# Designing a nanobody against a glutaredoxin domain-containing protein

The target is a glutaredoxin domain-containing protein from Candidatus Bathyarchaeota.

Target sequence: MKSGPRVYTLPDCPLCDSLKGWLRARGIEFEERPFDTEAQLDLIMRNVFGNPPVLEAESRVAPSEELFPGEVLDEERVMEVLRAEEA

Starting nanobody, numbered sequentially along the chain: QVQLVESGGGLVQAGGSLRLSCAASGATFIIQMMTWFRQAPGKEREFVAAVFESGGITTYLPSVKGRFTISRDNAKNTVYLQMSSLKPEDTAVYYCGGYIIPLSSGGFLNMYWGQGTQVTVSS

Computed backbone of the complex, before any changes:
Amino acid sequence: MKSGPRVYTLPDCPLCDSLKGWLRARGIEFEERPFDTEAQLDLIMRNVFGNPPVLEAESRVAPSEELFPGEVLDEERVMEVLRAEEA
Amino acid sequence: QVQLVESGGGLVQAGGSLRLSCAASGATFIIQMMTWFRQAPGKEREFVAAVFESGGITTYLPSVKGRFTISRDNAKNTVYLQMSSLKPEDTAVYYCGGYIIPLSSGGFLNMYWGQGTQVTVSS
């Protein structure tokens, strides 16, 4: 059984919906986790400071500020993070 | 708009103690988690300690565990970092930060930072 990327989300989060939709449209499986206090602490302790959605691969983590510059999805950046999962 | 203001930094000899404070002010808000970070010259900012809204759950950087204590006073919207057995390597600018929900205009959870307070530990 192999582990895939994770997406940390909040309810009523349009950028979260956008990232999840983009991933699903390309057949990319992911685990969704709530951006609760446990997630917030874990990410902060790893020097990841930012708002959801947060995309996590095995060796790379990116918050919404990196994935959605100017609130527009940076598809190449998403693929860069996902490639780190496979590396 | 929420503002975080640190105080209590200063110069202290190795082995000494300091207590840092971080006061949150502004319109009505909910503080979910407060943290202390530090940044020494030429280094990346590093996590020091965190406390959850209830004040019961705390986490520490391993090198400060047993020497530093984070706590909060919800009535004053203030977080403290009690530092003891200070070492020269603790010298840094200390920042408080937190995930906070401002309620005055239907605000959303967001990360806030203070301006920092200098701690200098002389040998």
């Amino acid at each position: 059984m192999k582990s895939g990327p994770r997406v940390y989300t909040l309810p009523d989060c349009p950028l979260c919906d956008s990232l999840k939709g983009w991933l699903r449209a390309r057949g990319i499986e992911f685990e969704e986790r709530p951006f609760d206090t446990e997630a917030q602490l874990d990410l902060i302790m790893r020097n990841v400071f930012g708002n959801p959605p947060v995309l996590e691969a095995e060796s790379r983590v990116a918050p919404s500020e990196e994935l959605f510059p100017g609130e527009v999805l940076d598809e190449e950046r998403v693929m860069e993070v996902l490639r780190a999962e496979e590396a | 708009q929420v503002q975080l203001v640190e105080s209590g930094g200063g110069l202290v000899q190795a082995g000494g103690s300091l207590r840092l404070s971080c006061a949150a002010s502004g319109a009505t808000f909910i503080i979910q988690m407060m943290t202390w970070f530090r940044q020494a010259p030429g280094k990346e900012r590093e996590f020091v300690a965190a406390v959850f809204e209830s004040g019961g759950i705390t986490t520490y950087l391993p090198s400060v565990k047993g020497r530093f204590t984070i706590s909060r006073d919800n009535a004053k919207n203030t977080v403290y970092l009690q530092m003891s057995s200070l070492k020269p390597e603790d010298t840094a600018v200390y920042y408080c930060g937190g995930y906070i929900i401002p309620l005055s205009s239907g605000g959303f959870l967001n990360m806030y930072w203070g301006q920092g307070t200098q701690v200098t530990v002389s040998s």

All structures and binding effects described here are computed predictions rather than measurements.

## 1. L103R

Binder L103, in the CDR3 loop, has no steady contact with the target. What affinity change is expected for L103R? None to speak of, so the starting design remains the parent sequence. The nanobody shifts, but arginine finds no lasting partner either, which may explain why the charge is tolerated.

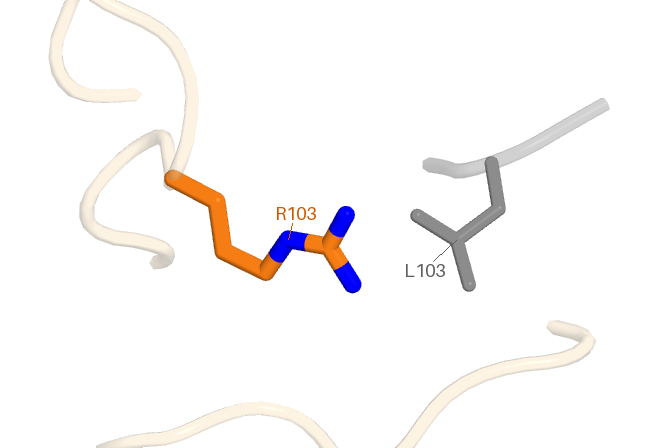
L103R, with the old side chain gray and the new one orange; target residues, blue in close-ups, are too distant to appear here. These views use one predicted model apiece and draw its polar contacts as dashes; the text goes by what most predictions agree on, which may be fewer bonds.

## 2. Y99N

Binder Y99, in CDR3, lies against target F35, Q40 and I44 and hydrogen-bonds to the G50 backbone. In what direction, if any, would Y99N move binding? Downward, by prediction. The mutant cannot be placed reliably on the target, perhaps because small, polar asparagine cannot cover the same hydrophobic surface.

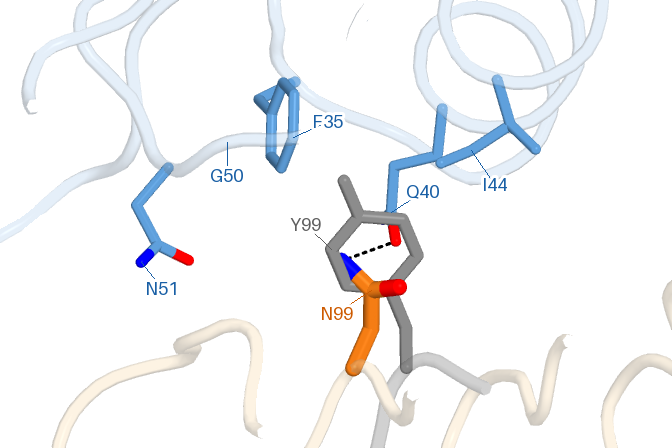
Y99N with target F35, Q40, I44, G50 and N51.

## 3. Y99G

Y99G removes that same side chain altogether. Which way does predicted affinity shift? It likely drops. Again no dependable binding arrangement emerges, suggesting that this position needs bulk.

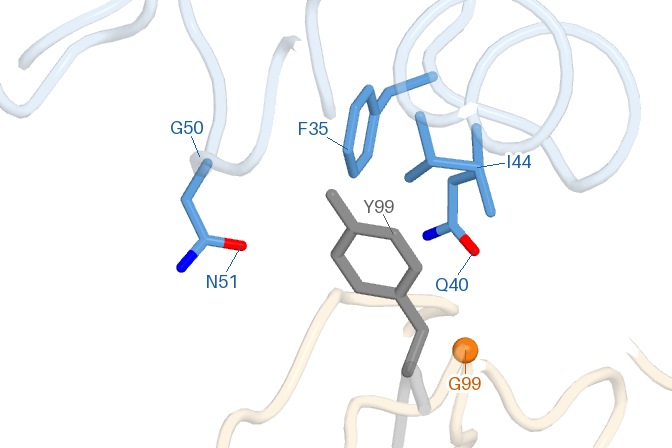
Y99G with target F35, Q40, I44, G50 and N51.

## 4. L109V

Binder L109, in CDR3, rests on target F35. Can L109V be made without losing binding? Yes, predicted binding holds steady, and the parent sequence stays. In a shifted complex, valine keeps F35 and adds packing and a backbone hydrogen bond with target N51. A shorter hydrophobic side chain seems sufficient.

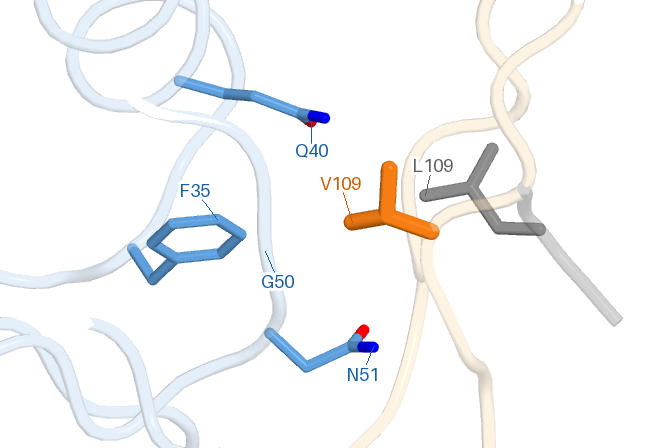
L109V with target F35, Q40, G50 and N51.

## 5. Y99F

Y99F keeps the binder's ring but removes the hydroxyl that bonds to target G50. What is the expected change in affinity? Essentially none. The nanobody repositions, with phenylalanine against target I44 and F49. The ring probably matters more than the hydrogen bond.

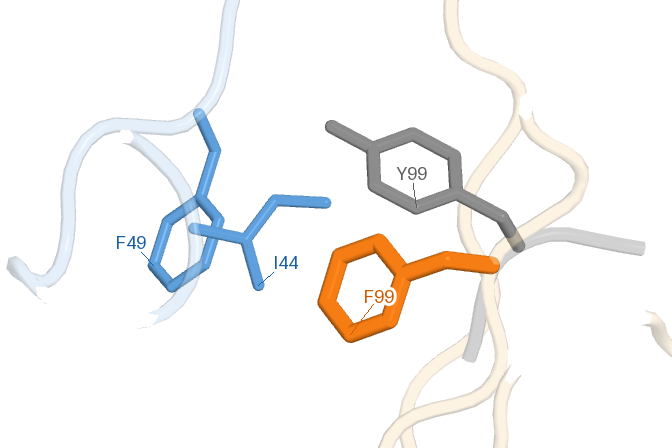
Y99F with target I44 and F49.

## 6. Y99W

Y99W puts a larger ring where tyrosine meets target F35, Q40, I44 and G50. Does modelled binding move up or down? Neither, so the parent sequence keeps tyrosine. Tryptophan contacts target I44 and F49, supporting the idea that several aromatic residues suit this hydrophobic patch.

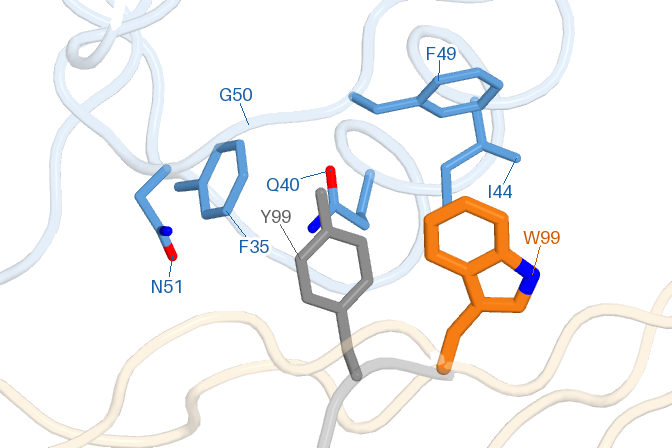
Y99W with target F35, Q40, I44, F49, G50 and N51.

## 7. I101L, L103R and S105G

Binder I101, L103 and S105, all in CDR3, lack stable target contacts. Which way do I101L, L103R and S105G together shift predicted affinity? Upward, and this mutant becomes the parent sequence.

L101 now lies against target T37 and Q40, while R103 grazes target L10 and G105 grazes target P11 and D12. As the nanobody resettles, binder P102 gains contact with target L10 and a backbone hydrogen bond to Q40. A better-seated loop may explain the gain, but no single substitution can take the credit.

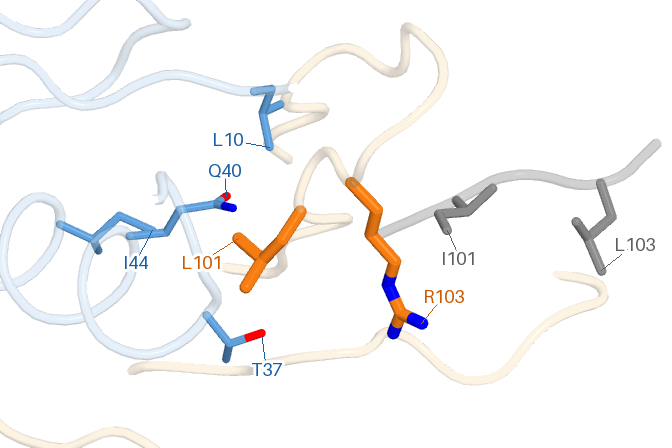
I101L and L103R with target L10, T37, Q40 and I44.

## 8. Y99A, L101N and G105R

Binder Y99 now touches target I44 and F49, L101 touches target T37 and Q40, and G105 skims target P11 and D12. Can Y99A, L101N and G105R be combined without losing binding? No, predicted binding falls sharply, and no reliable complex emerges. Losing the ring plausibly contributes, given mutants 2 and 3, although the three effects cannot be separated.

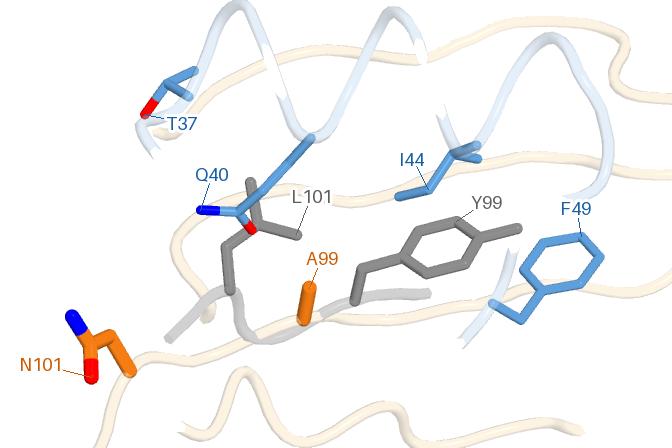
Y99A and L101N with target T37, Q40, I44 and F49.

## 9. F52I

Binder F52, in CDR2, covers target T37 and L41. What affinity change is expected for F52I? Little or none, and it is not kept. Isoleucine reaches only T37, while binder T59 picks up target L41, possibly compensating.

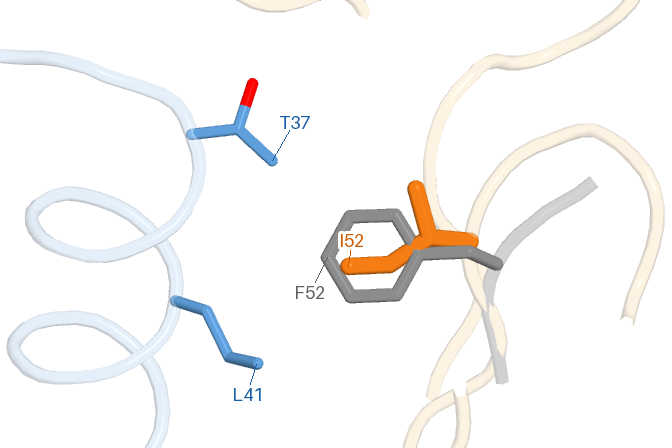
F52I with target T37 and L41.

## 10. Y99W

Y99W returns in the current parent sequence, where tyrosine sits against target I44 and F49. In what direction, if any, does predicted binding move? Upward, and W99 is carried forward.

Tryptophan touches the same residues, so new partners do not explain the gain. Its broader ring may cover them better in the reseated loop. Since Y99W is neutral in mutant 6, its value appears to depend on the surrounding sequence.

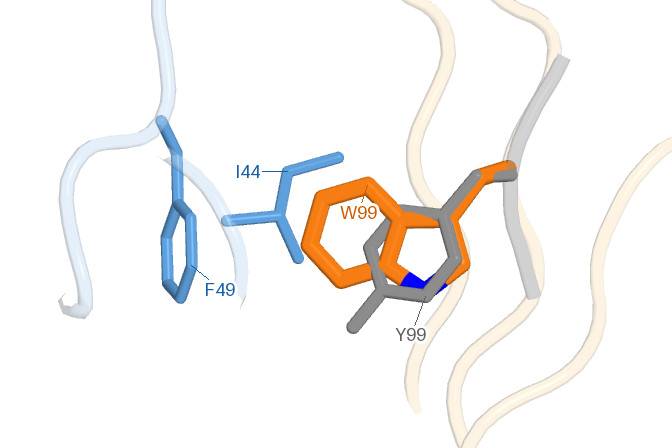
Y99W with target I44 and F49.

## 11. Q32T

Binder Q32, in CDR1, hydrogen-bonds to target Q40 in the starting design but has no steady partner now. Which way does Q32T shift predicted affinity? Steeply downward. Threonine has no steady partner either, so the contacts leave this loss unexplained.

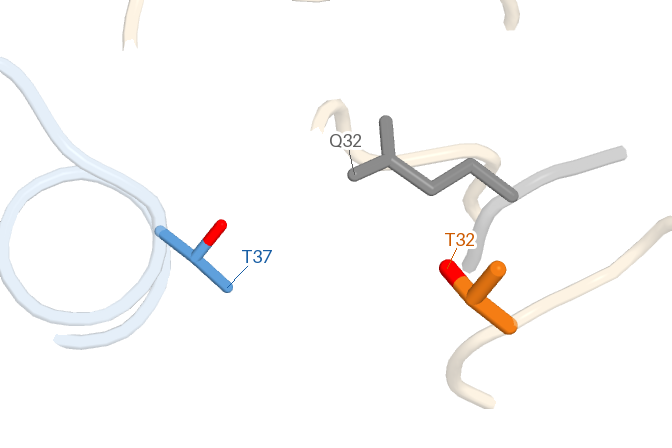
Q32T with target T37.

## 12. Q32H, W99Y and L109R

Binder Q32 has no lasting contact, and W99 covers target I44 and F49. Binder L109 now rests on target F49 and G50, with a backbone hydrogen bond to N51. Can Q32H, W99Y and L109R be made without sacrificing binding? No, a large drop is predicted.

In a shifted complex, H32 hydrogen-bonds to target Q40 and Y99 meets target Q40 and I44, but R109 loses its hold. Charged arginine may suit the surface around F49 poorly, though reversing Y99W and replacing Q32 could also contribute.

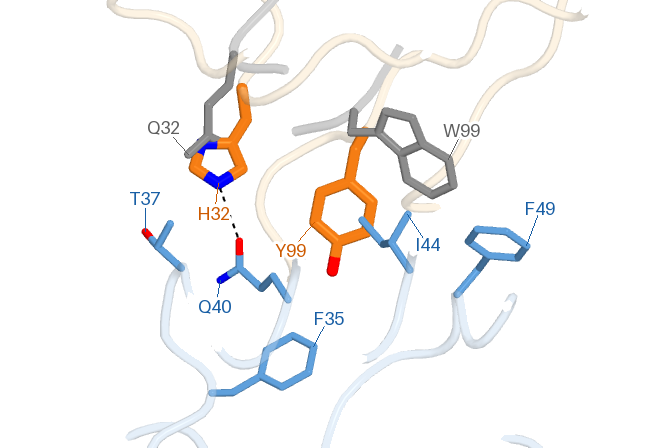
W99Y and Q32H with target F35, T37, Q40, I44 and F49.

## 13. N110K

Binder N110, in CDR3, no longer holds its initial hydrogen bond to target N51. What is the expected affinity change for N110K? A large decrease. Lysine only brushes N51, which does not account for the loss. Asparagine might help shape the loop.

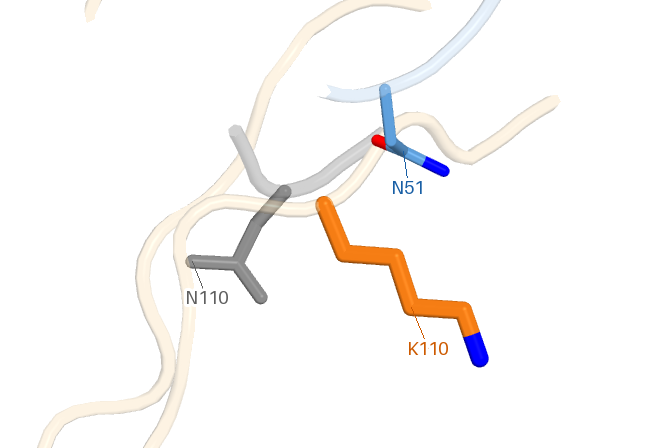
N110K with target N51.

## 14. M33L, F52W and G105Y

Binder M33, in CDR1, touches target L41, and F52 touches target T37 and L41. Binder G105 now hydrogen-bonds, backbone to backbone, with target P11 and D12. Where would M33L, F52W and G105Y move binding? Downward, in the prediction.

L33 keeps L41, while W52 loses T37. Y105 trades the backbone bonds for packing against target D12, C13 and P14. Glycine may allow a closer backbone approach, but its role is not isolated here.

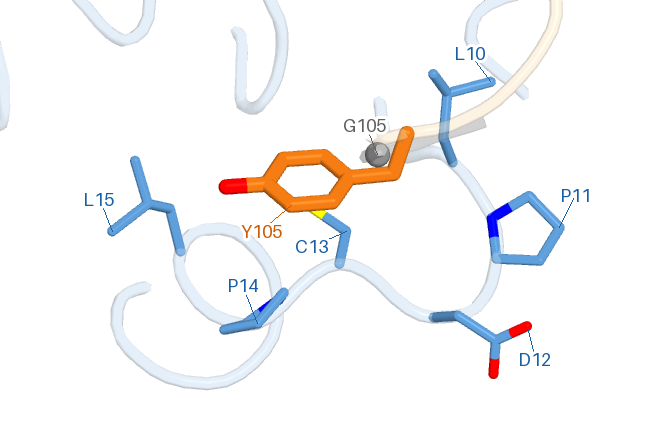
G105Y with target L10, P11, D12, C13, P14 and L15.

## 15. G106L

Binder G106, in CDR3, only grazes target D12. Which way does G106L shift predicted affinity? It likely rises, and L106 joins the parent sequence. Leucine settles against D12. It cannot pair with the aspartate's charge, so the benefit probably comes from added surface contact.

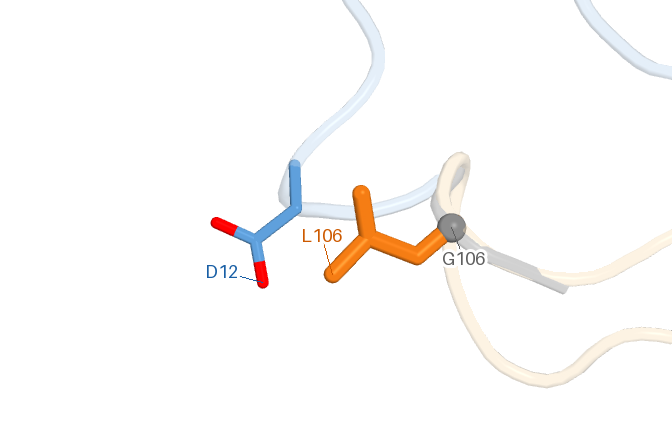
G106L with target D12.

## 16. M33I, F52I and F108K

Binder M33 contacts target L41, F52 contacts target T37, and F108, in CDR3, skims target N51. Can M33I, F52I and F108K be introduced without losing binding? No, predicted binding drops.

I33 reaches target T37, Q40, L41 and I44, and the other two positions keep their partners. However, binder P102 loses its grip on target Q40, and binder R45 loses a hydrogen bond to target N47. These losses may outweigh the new packing.

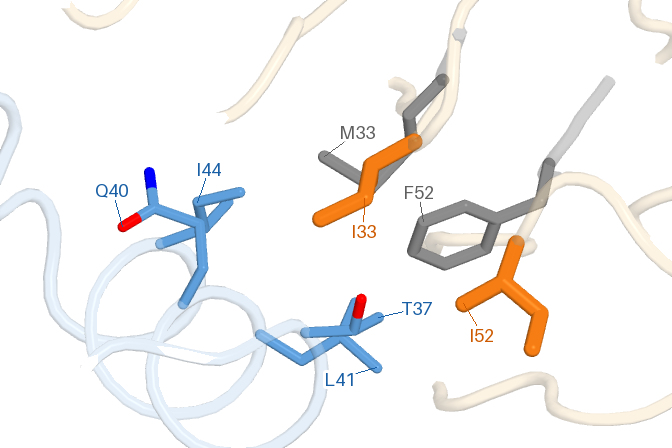
M33I and F52I with target T37, Q40, L41 and I44.

## 17. M33I

M33I alone replaces the binder methionine that rests on target L41. What affinity change is expected? A decrease. This time isoleucine makes no steady target contact. Both mutants containing it fare worse despite very different contacts, suggesting that its branched shape fits less well than flexible methionine.

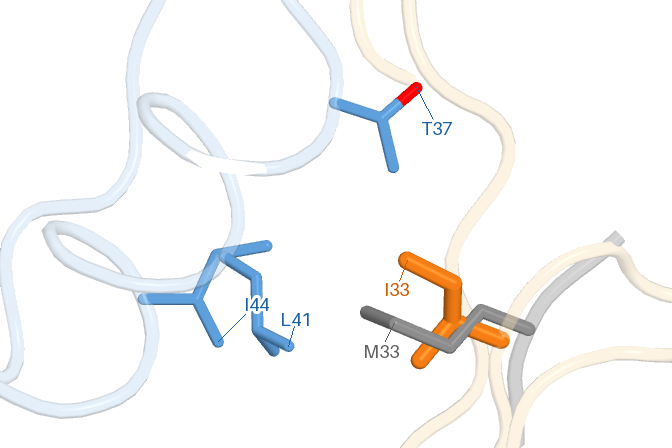
M33I with target T37, L41 and I44.

## What the predictions favor

The best design is mutant 15, which carries Y99W, I101L, L103R, S105G and G106L and is predicted to bind far better than the starting nanobody.

Final sequence: QVQLVESGGGLVQAGGSLRLSCAASGATFIIQMMTWFRQAPGKEREFVAAVFESGGITTYLPSVKGRFTISRDNAKNTVYLQMSSLKPEDTAVYYCGGWILPRSGLGFLNMYWGQGTQVTVSS

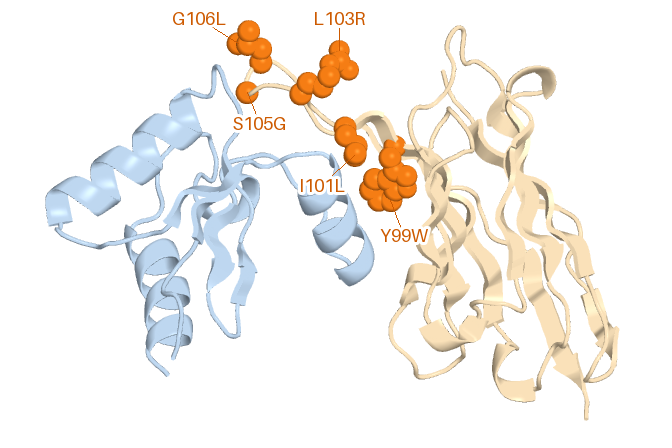
The final complex, with the target pale blue, the binder pale orange and side chains that differ from the start as orange spheres.

The predictions favor hydrophobic cover over target I44 and F49. Binder position 99 calls for an aromatic ring, preferably tryptophan in the final loop, supported by binder F37, L109, M111 and W113. Along the target helix, binder M33 meets L41, binder F52 meets T37, and binder F47 and T59 meet M45. Framework R45 adds hydrogen bonds to target N47.

They also favor a closely fitted CDR3: L101 and P102 against target Q40, a small G105 whose backbone bonds to target P11 and D12, and leucine at 106 against D12.

The changes to avoid are small residues at binder position 99, along with M33I, Q32T and N110K. The last two are predicted to be costly even though the residues they replace have no steady target contact. Bulk at 105 and charge at 109 also look unfavorable, though that evidence comes only from combined substitutions.